Biochemist: The target is an integron gene cassette protein from Hahella: MNKDIWLIYHKSSLSPRSSINMDGSDYMVGVSAVPAREMMEAIELFKEHLREDYMAPMELWKCVKWGSGDYGLESEIGADIEESVTLAQASNTTITTGISSEFLADLEEELVAVKPG

The starting design is a 93-residue minibinder: SSEERAKRIAKRFIENLEEVLEPYLGSDEFDPEVALKIKKRLISTILNFKFLARHGKLPVSDEFLEVADEIAKSVVRDKEKVREYLEKLKKLV

Computed backbone of the complex, before any changes:
């Protein structure tokens, strides 16, 4: 019986030990692709995956099945989600990607630093 | 500068890879279950670096990314190639 891929949109903490923390961030916002037979299983596997990498969920925004057509895919992030799903299917493991809090802060700083005129 | 930022992030990425690989490289034993778990974590770490580089517009060479992928491919097969490729990544930063 094949598993579905569940997309979990979330904000989660990062620690200095998190393998995906490459810039000293305190949190990330992103999407996890989770192979699971049902939604509640996906959420539990997602939490375990985060804990193994020294992370914790802060906010869980959305959990949808891949193929349902409700991904919020309107940018380059959509291409990354498709890649994450492919890797999750191939590896039978949770794949998490996202934007770090330091990157978000840098983006806001750059927008503020743009001089009028 | 964005070049200095890219170097810091790339160096931290390499450090993160080394931390993930430490149980594998520090052991004389081959355990395929351990090697597979490490490979899965490497794939996730590398994918997230690529995501950060693309969306953060970090100037990272195609060669750097290719060598990182070779580490993940080698981890089940060849511990010495993993070490060789880690050193190559450090030289590319």
């Amino acid at each position: 019986m094949n598993k579905d891929i569940w997309l979990i949109y979330h904000k989660s903490s990062l620690s200095p030990r998190s393998s995906i923390n490459m810039d000293g961030s305190d949190y990330m916002v992103g999407v996890s692709a989770v192979p699971a037979r049902e939604m509640m299983e996906a959420i539990e596997l997602f939490k375990e995956h985060l804990r193994e990498d020294y992370m914790a969920p802060m906010e869980l925004w959305k959990c949808v099945k891949w193929g349902s057509g409700d991904y919020g895919l309107e940018s380059e992030i959509g291409a990354d989600i498709e890649e994450s799903v492919t890797l999750a299917q191939a590896s039978n493991t949770t794949i998490t990607t996202g934007i770090s809090s330091e990157f978000l802060a840098d983006l806001e700083e750059e927008l503020v630093a743009v001089k009028p005129g | 500068s964005s070049e200095e930022r890219a170097k810091r992030i790339a160096k931290r990425f390499i450090e993160n890879l080394e931390e993930v690989l430490e149980p594998y490289l520090g052991s004389d034993e081959f355990d395929p279950e351990v090697a597979l778990k490490i490979k899965k974590r490497l794939i996730s770490t590398i994918l997230n670096f690529k995501f950060l580089a693309r969306h953060g517009k970090l100037p990272v060479s195609d060669e750097f990314l290719e060598v990182a992928d070779e580490i993940a491919k080698s981890v089940v097969r060849d511990k010495e190639k993993v070490r060789e490729y880690l050193e190559k990544l450090k030289k590319l930063v």

Where do they meet?

Structural biologist: Binder helix 1 lies against the target's P16–D23 loop, while helix 2 crosses its I95–S100 strand and neighbouring helices. Nothing here is measured in a lab: structures and effects alike are computed.

Biochemist: Each step mutates the best binder so far, the parent. Would L52→E with H55→Y be expected to raise or lower binding?

Structural biologist: Neither, most likely. E52 keeps the leucine's contact with target F103 and adds I99 and the S100 backbone. Y55 trades target E76 for I99 and L107, while binder N48 loses a hydrogen bond. The parent stays.

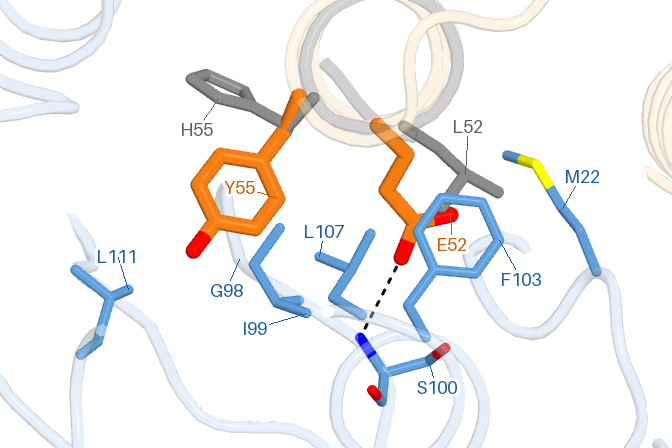
H55→Y and L52→E near target I99, S100, F103 and L107, with old side chains gray, new ones orange and target residues blue. Each close-up shows one of several predicted models, with close polar atoms joined by dashes; the description keeps to bonds found in a majority of the models.

Biochemist: Does E19→S with H55→Q strengthen or weaken the modelled complex?

Structural biologist: It strengthens it, as modelled, and both carry forward. Binder position 19 has no steady contact either way. Glutamine keeps the histidine's packing on target E76, adds a hydrogen bond to it and reaches F103, a plausible source of the gain, though neither mutation is isolated.

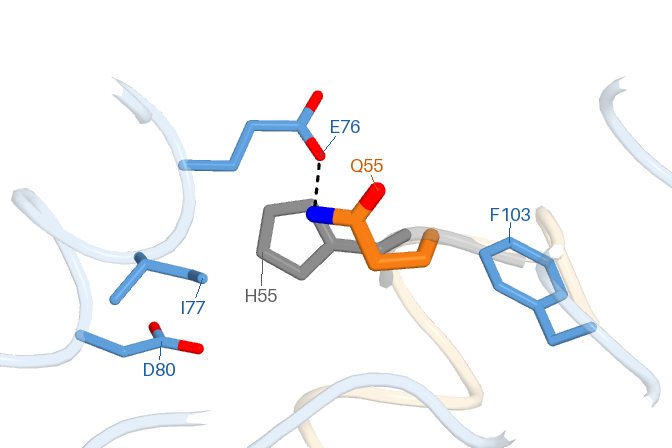
H55→Q beside target E76, D80 and F103.

Biochemist: If R5→M were the only difference, would predicted binding stay the same?

Structural biologist: No, it is predicted to fall, so arginine stays. R5, in helix 1, forms a salt bridge with target D106, which uncharged methionine cannot do. That may be the cause, but the mutant's placement is too uncertain to tell.

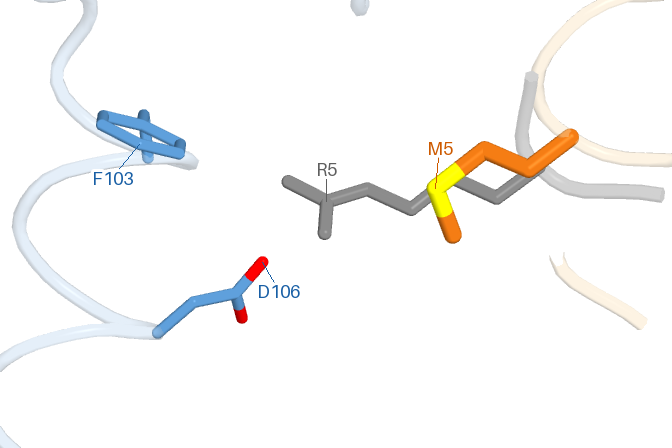
R5→M near target F103 and D106.

Biochemist: Does L47→H improve on the parent?

Structural biologist: Yes, predicted binding improves greatly, and it is kept. Like leucine, this helix 2 histidine rests on target E83 and L87, but it also touches I95 and hydrogen-bonds to T97. A polar ring may suit this partly polar pocket. Binder R54 also gains a salt bridge to target E83.

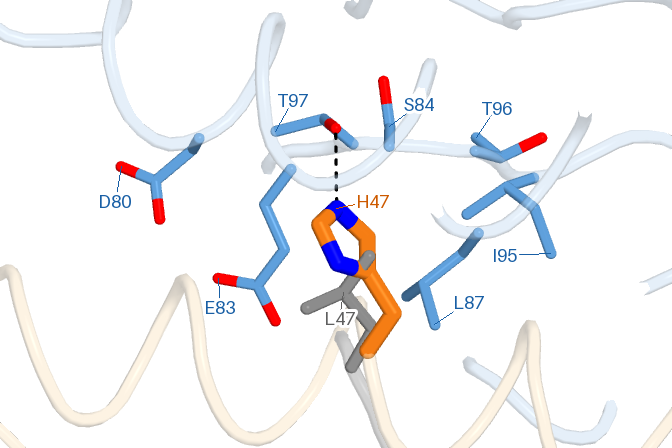
L47→H among target E83, L87, I95 and T97.

Biochemist: Are N48→Y, F51→V, L52→V and G56→Y together predicted to strengthen binding?

Structural biologist: Yes, they are, and this becomes the parent. Asparagine touched target I20 and the G98 backbone; Y48 covers I20, M28 and T96–G98 and hydrogen-bonds to S100. V51 gives up most of phenylalanine's strand packing, and V52 shifts from target F103 to M22. Where glycine made no contact, Y56 meets target F103 and hydrogen-bonds to D23. The credit can't be divided.

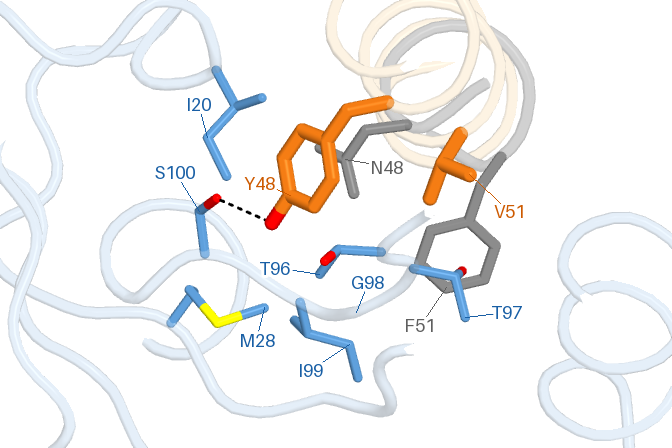
N48→Y and F51→V against target I20, M28 and T96–S100.

Biochemist: What is the net effect of R12→K with H47→L?

Structural biologist: None is predicted, so the parent stays. Lysine keeps target M22 but drops arginine's hydrogen bonds to the P16 and N21 backbone. Leucine still fills the pocket, without the hydrogen bond H47 now makes to target S84. The contacts don't explain why histidine's earlier advantage fails to show here.

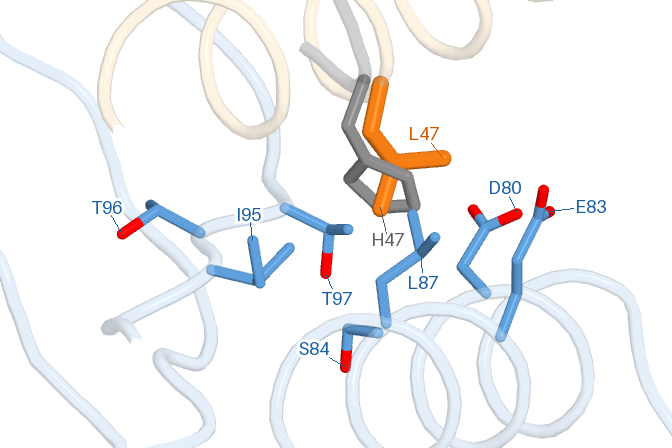
H47→L among target E83, S84, L87 and T97.

Biochemist: Would Y48→W be expected to raise or lower binding?

Structural biologist: Probably neither, so tyrosine stays. Tryptophan covers the same target surface plus M22 and I99, and hydrogen-bonds to the I20 backbone instead of S100. Either large aromatic seems to fit.

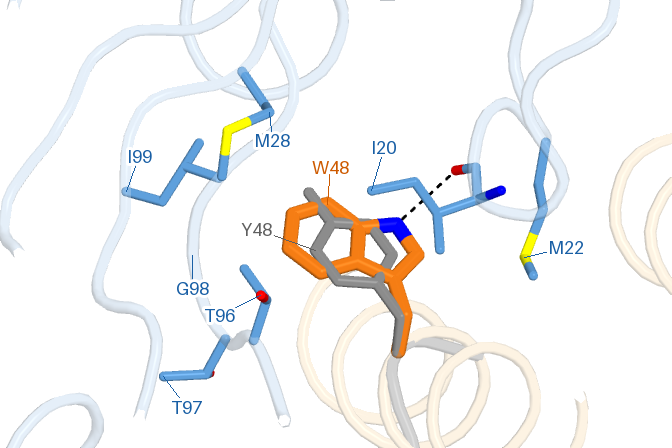
Y48→W over target I20, M22, M28 and T96–I99.

Biochemist: Do K40→Y, H47→V, Y48→T and F49→L strengthen or weaken the modelled complex?

Structural biologist: They weaken it sharply in the prediction and are dropped. Y40 moves lysine's backbone hydrogen bond from target N92 to S91. V47 loses target E83 and S84, T48 no longer reaches the strand, and L49 only grazes M22, where phenylalanine packed. Shrinking three central side chains probably leaves gaps.

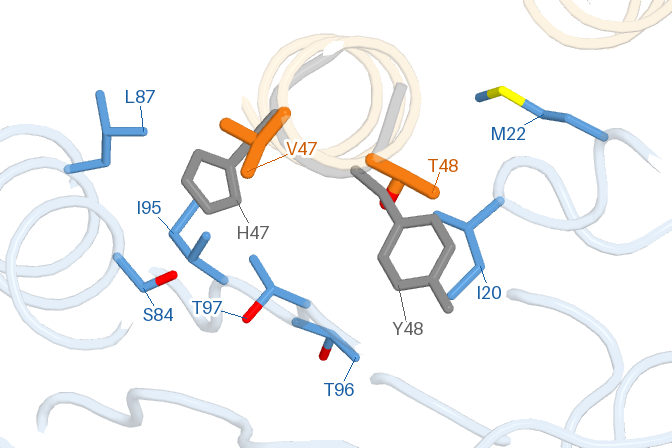
Y48→T and H47→V near target I20, M22, L87 and I95.

Biochemist: With only I9→K, H47→L, Y48→H and R54→K, would computed binding stay the same?

Structural biologist: No, a steep fall is expected, so none is kept. K9 loosens isoleucine's contact with target D23, H48 loses M28, T96 and S100, and K54 drops the salt bridges to D80 and E83. L47 packs as it did when tolerated earlier, so suspicion falls on the others.

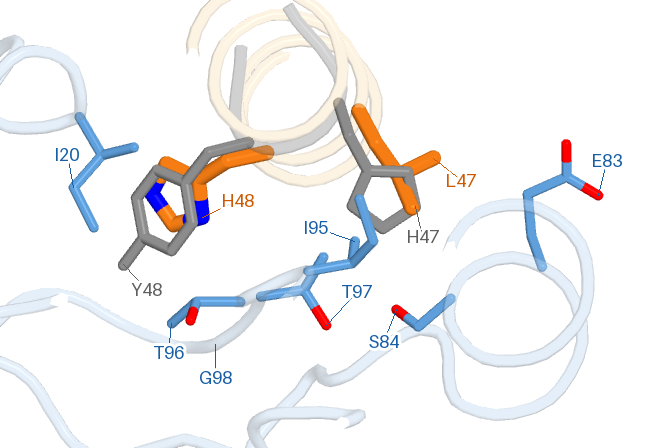
Y48→H and H47→L near target I20, E83, T97 and G98.

Biochemist: Does N16→P improve on the parent?

Structural biologist: No, predicted binding declines greatly, and asparagine stays. N16 hydrogen-bonds to the backbone of target S19 and N21, whereas proline merely touches S19 and may distort helix 1. Binder Y48 also loses its bond to target S100.

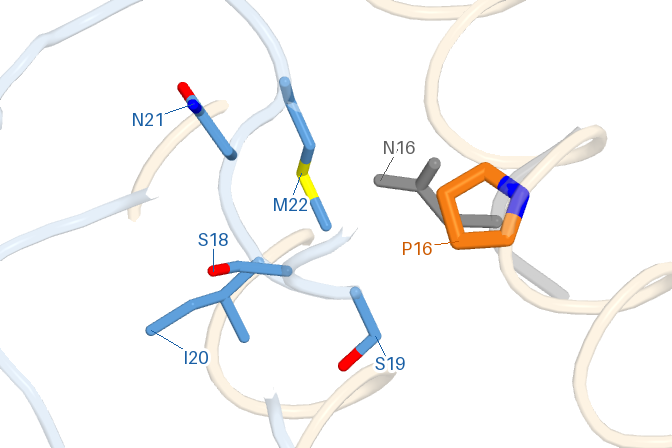
N16→P beside target S18–M22.

Biochemist: Is K40→L with R54→Y expected to strengthen binding?

Structural biologist: No, it is probably neutral, leaving the parent in place. L40 keeps target T93 but loses the N92 hydrogen bond. Y54 exchanges the salt bridges for packing on target E76, so those charge pairs look replaceable.

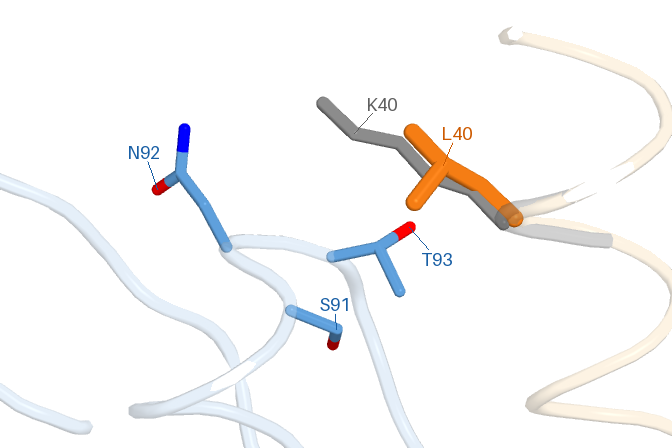
K40→L beside target S91, N92 and T93.

Biochemist: What is the net effect of R12→K, R41→E, H47→Y and Y56→M?

Structural biologist: A large predicted loss, so they are discarded. K12 again keeps only target M22, Y47 fills the pocket and hydrogen-bonds to D80 and E83, and M56 loses D23. R41 had engaged target H49, E52 and D53; glutamate holds none of them. Repulsion from those acids is plausible, though not isolated.

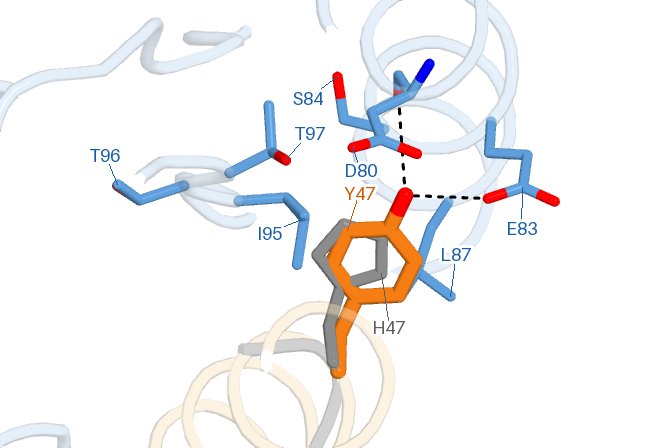
H47→Y among target D80, E83, S84, L87 and I95.

Biochemist: Would N16→Y, R41→K, I43→L and Q55→R be expected to raise or lower binding?

Structural biologist: They are predicted to lower it greatly, and the parent stays. Y16 loses the hydrogen bonds to the target loop. K41 loses arginine's contacts despite keeping its charge, perhaps for want of the longer, forked tip. L43 sits more loosely on target L87 and S91. R55 gives up target F103 for I99 and a salt bridge to D80, evidently not enough to compensate.

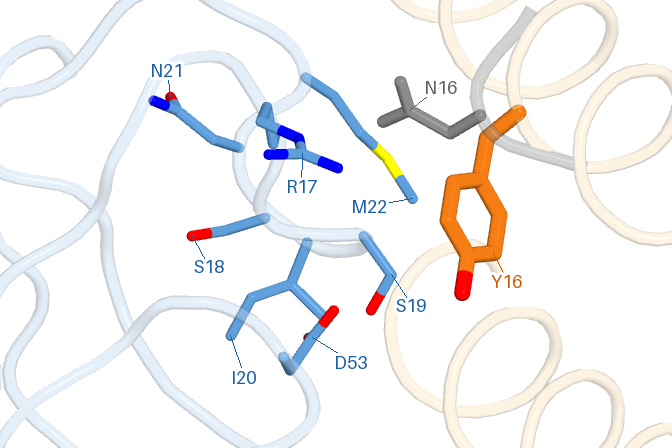
N16→Y near target S19, I20 and N21.

Biochemist: Does R12→Q strengthen or weaken the modelled complex?

Structural biologist: Neither, as computed, so arginine stays. Glutamine still packs on target M22 without bonding to the P16 and N21 backbone, suggesting those bonds are dispensable. Binder K37 also picks up a salt bridge with target E52.

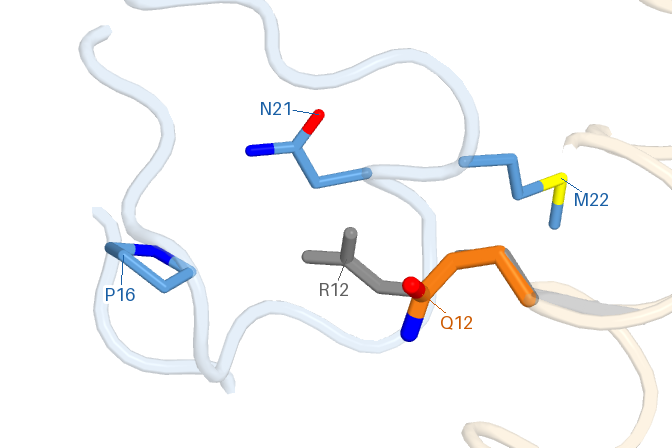
R12→Q beside target P16, N21 and M22.

Biochemist: If R12→K and binder S19→D were the only differences, would predicted binding stay the same?

Structural biologist: Yes, it is expected to, and neither is kept. Lysine again retains only target M22, and binder position 19 stays clear of the target with either residue.

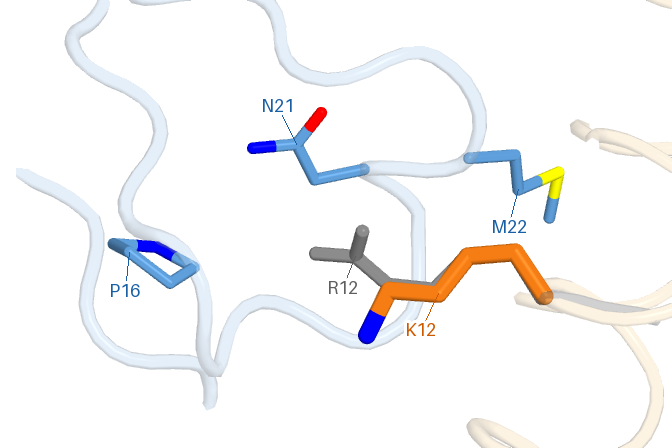
R12→K beside target P16, N21 and M22.

Biochemist: Do I9→K, K40→P, S44→Y and V52→D improve on the parent?

Structural biologist: No, modelled binding drops heavily, so they are rejected. K9 touches target M22 and D23, P40 loses the N92 bond, and D52 puts a charge by hydrophobic M22, hardly touching it. S44 hydrogen-bonded to target H49; Y44 spreads across I20, H49, D53 and T96, while binder R41 loses some contacts. Crowding, the charge or a proline in helix 2 could each contribute.

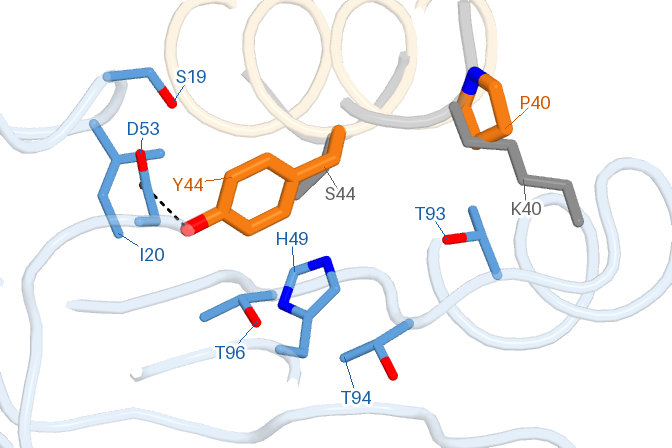
S44→Y and K40→P near target I20, H49, D53 and T93.

Biochemist: Is N16→Y with V51→T predicted to strengthen binding?

Structural biologist: No, it is expected to weaken it, and the parent stays. T51 hydrogen-bonds to target T97, which valine only brushed, but Y16 again forfeits the bonds to the S19 and N21 backbone. Every replacement of N16 loses them and fares worse, suggesting they matter.

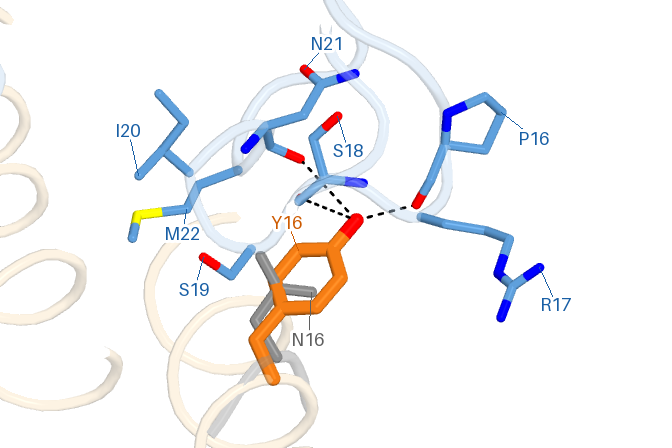
N16→Y against target P16–M22.

Biochemist: Which design comes out best?

Structural biologist: The one with E19→S, L47→H, N48→Y, F51→V, L52→V, H55→Q and G56→Y. Its interface is confidently modelled, and its predicted binding is far better than the start's: SSEERAKRIAKRFIENLESVLEPYLGSDEFDPEVALKIKKRLISTIHYFKVVARQYKLPVSDEFLEVADEIAKSVVRDKEKVREYLEKLKKLV

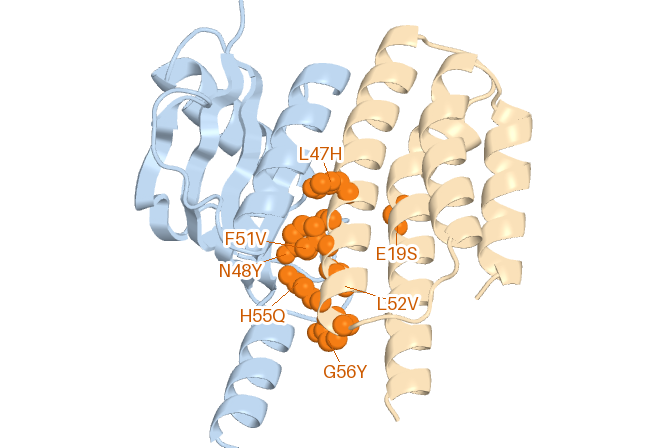
The whole final complex, with the target pale blue, the binder pale orange and side chains that differ from the start as orange spheres.

Biochemist: So what does this target want?

Structural biologist: In binder helix 1, the predictions favor arginine at 5 facing target D106 and asparagine at 16 bonding to the loop backbone. In helix 2, they favor histidine at 47, though leucine later does about as well, and a large aromatic at 48 across the target strand. With evidence only from combined mutations, they also favor R41 at the target's acidic E52 and D53, F49 and V52 against its M22, and Q55 and Y56 on its F103. Binder positions 12 and 19 look permissive, and 40 and 54 accept some changes. The predictions argue against proline at 16 and, more tentatively, against proline at 40, small residues at 47–49, bulk at 44 and an acid at 41 or aspartate at 52.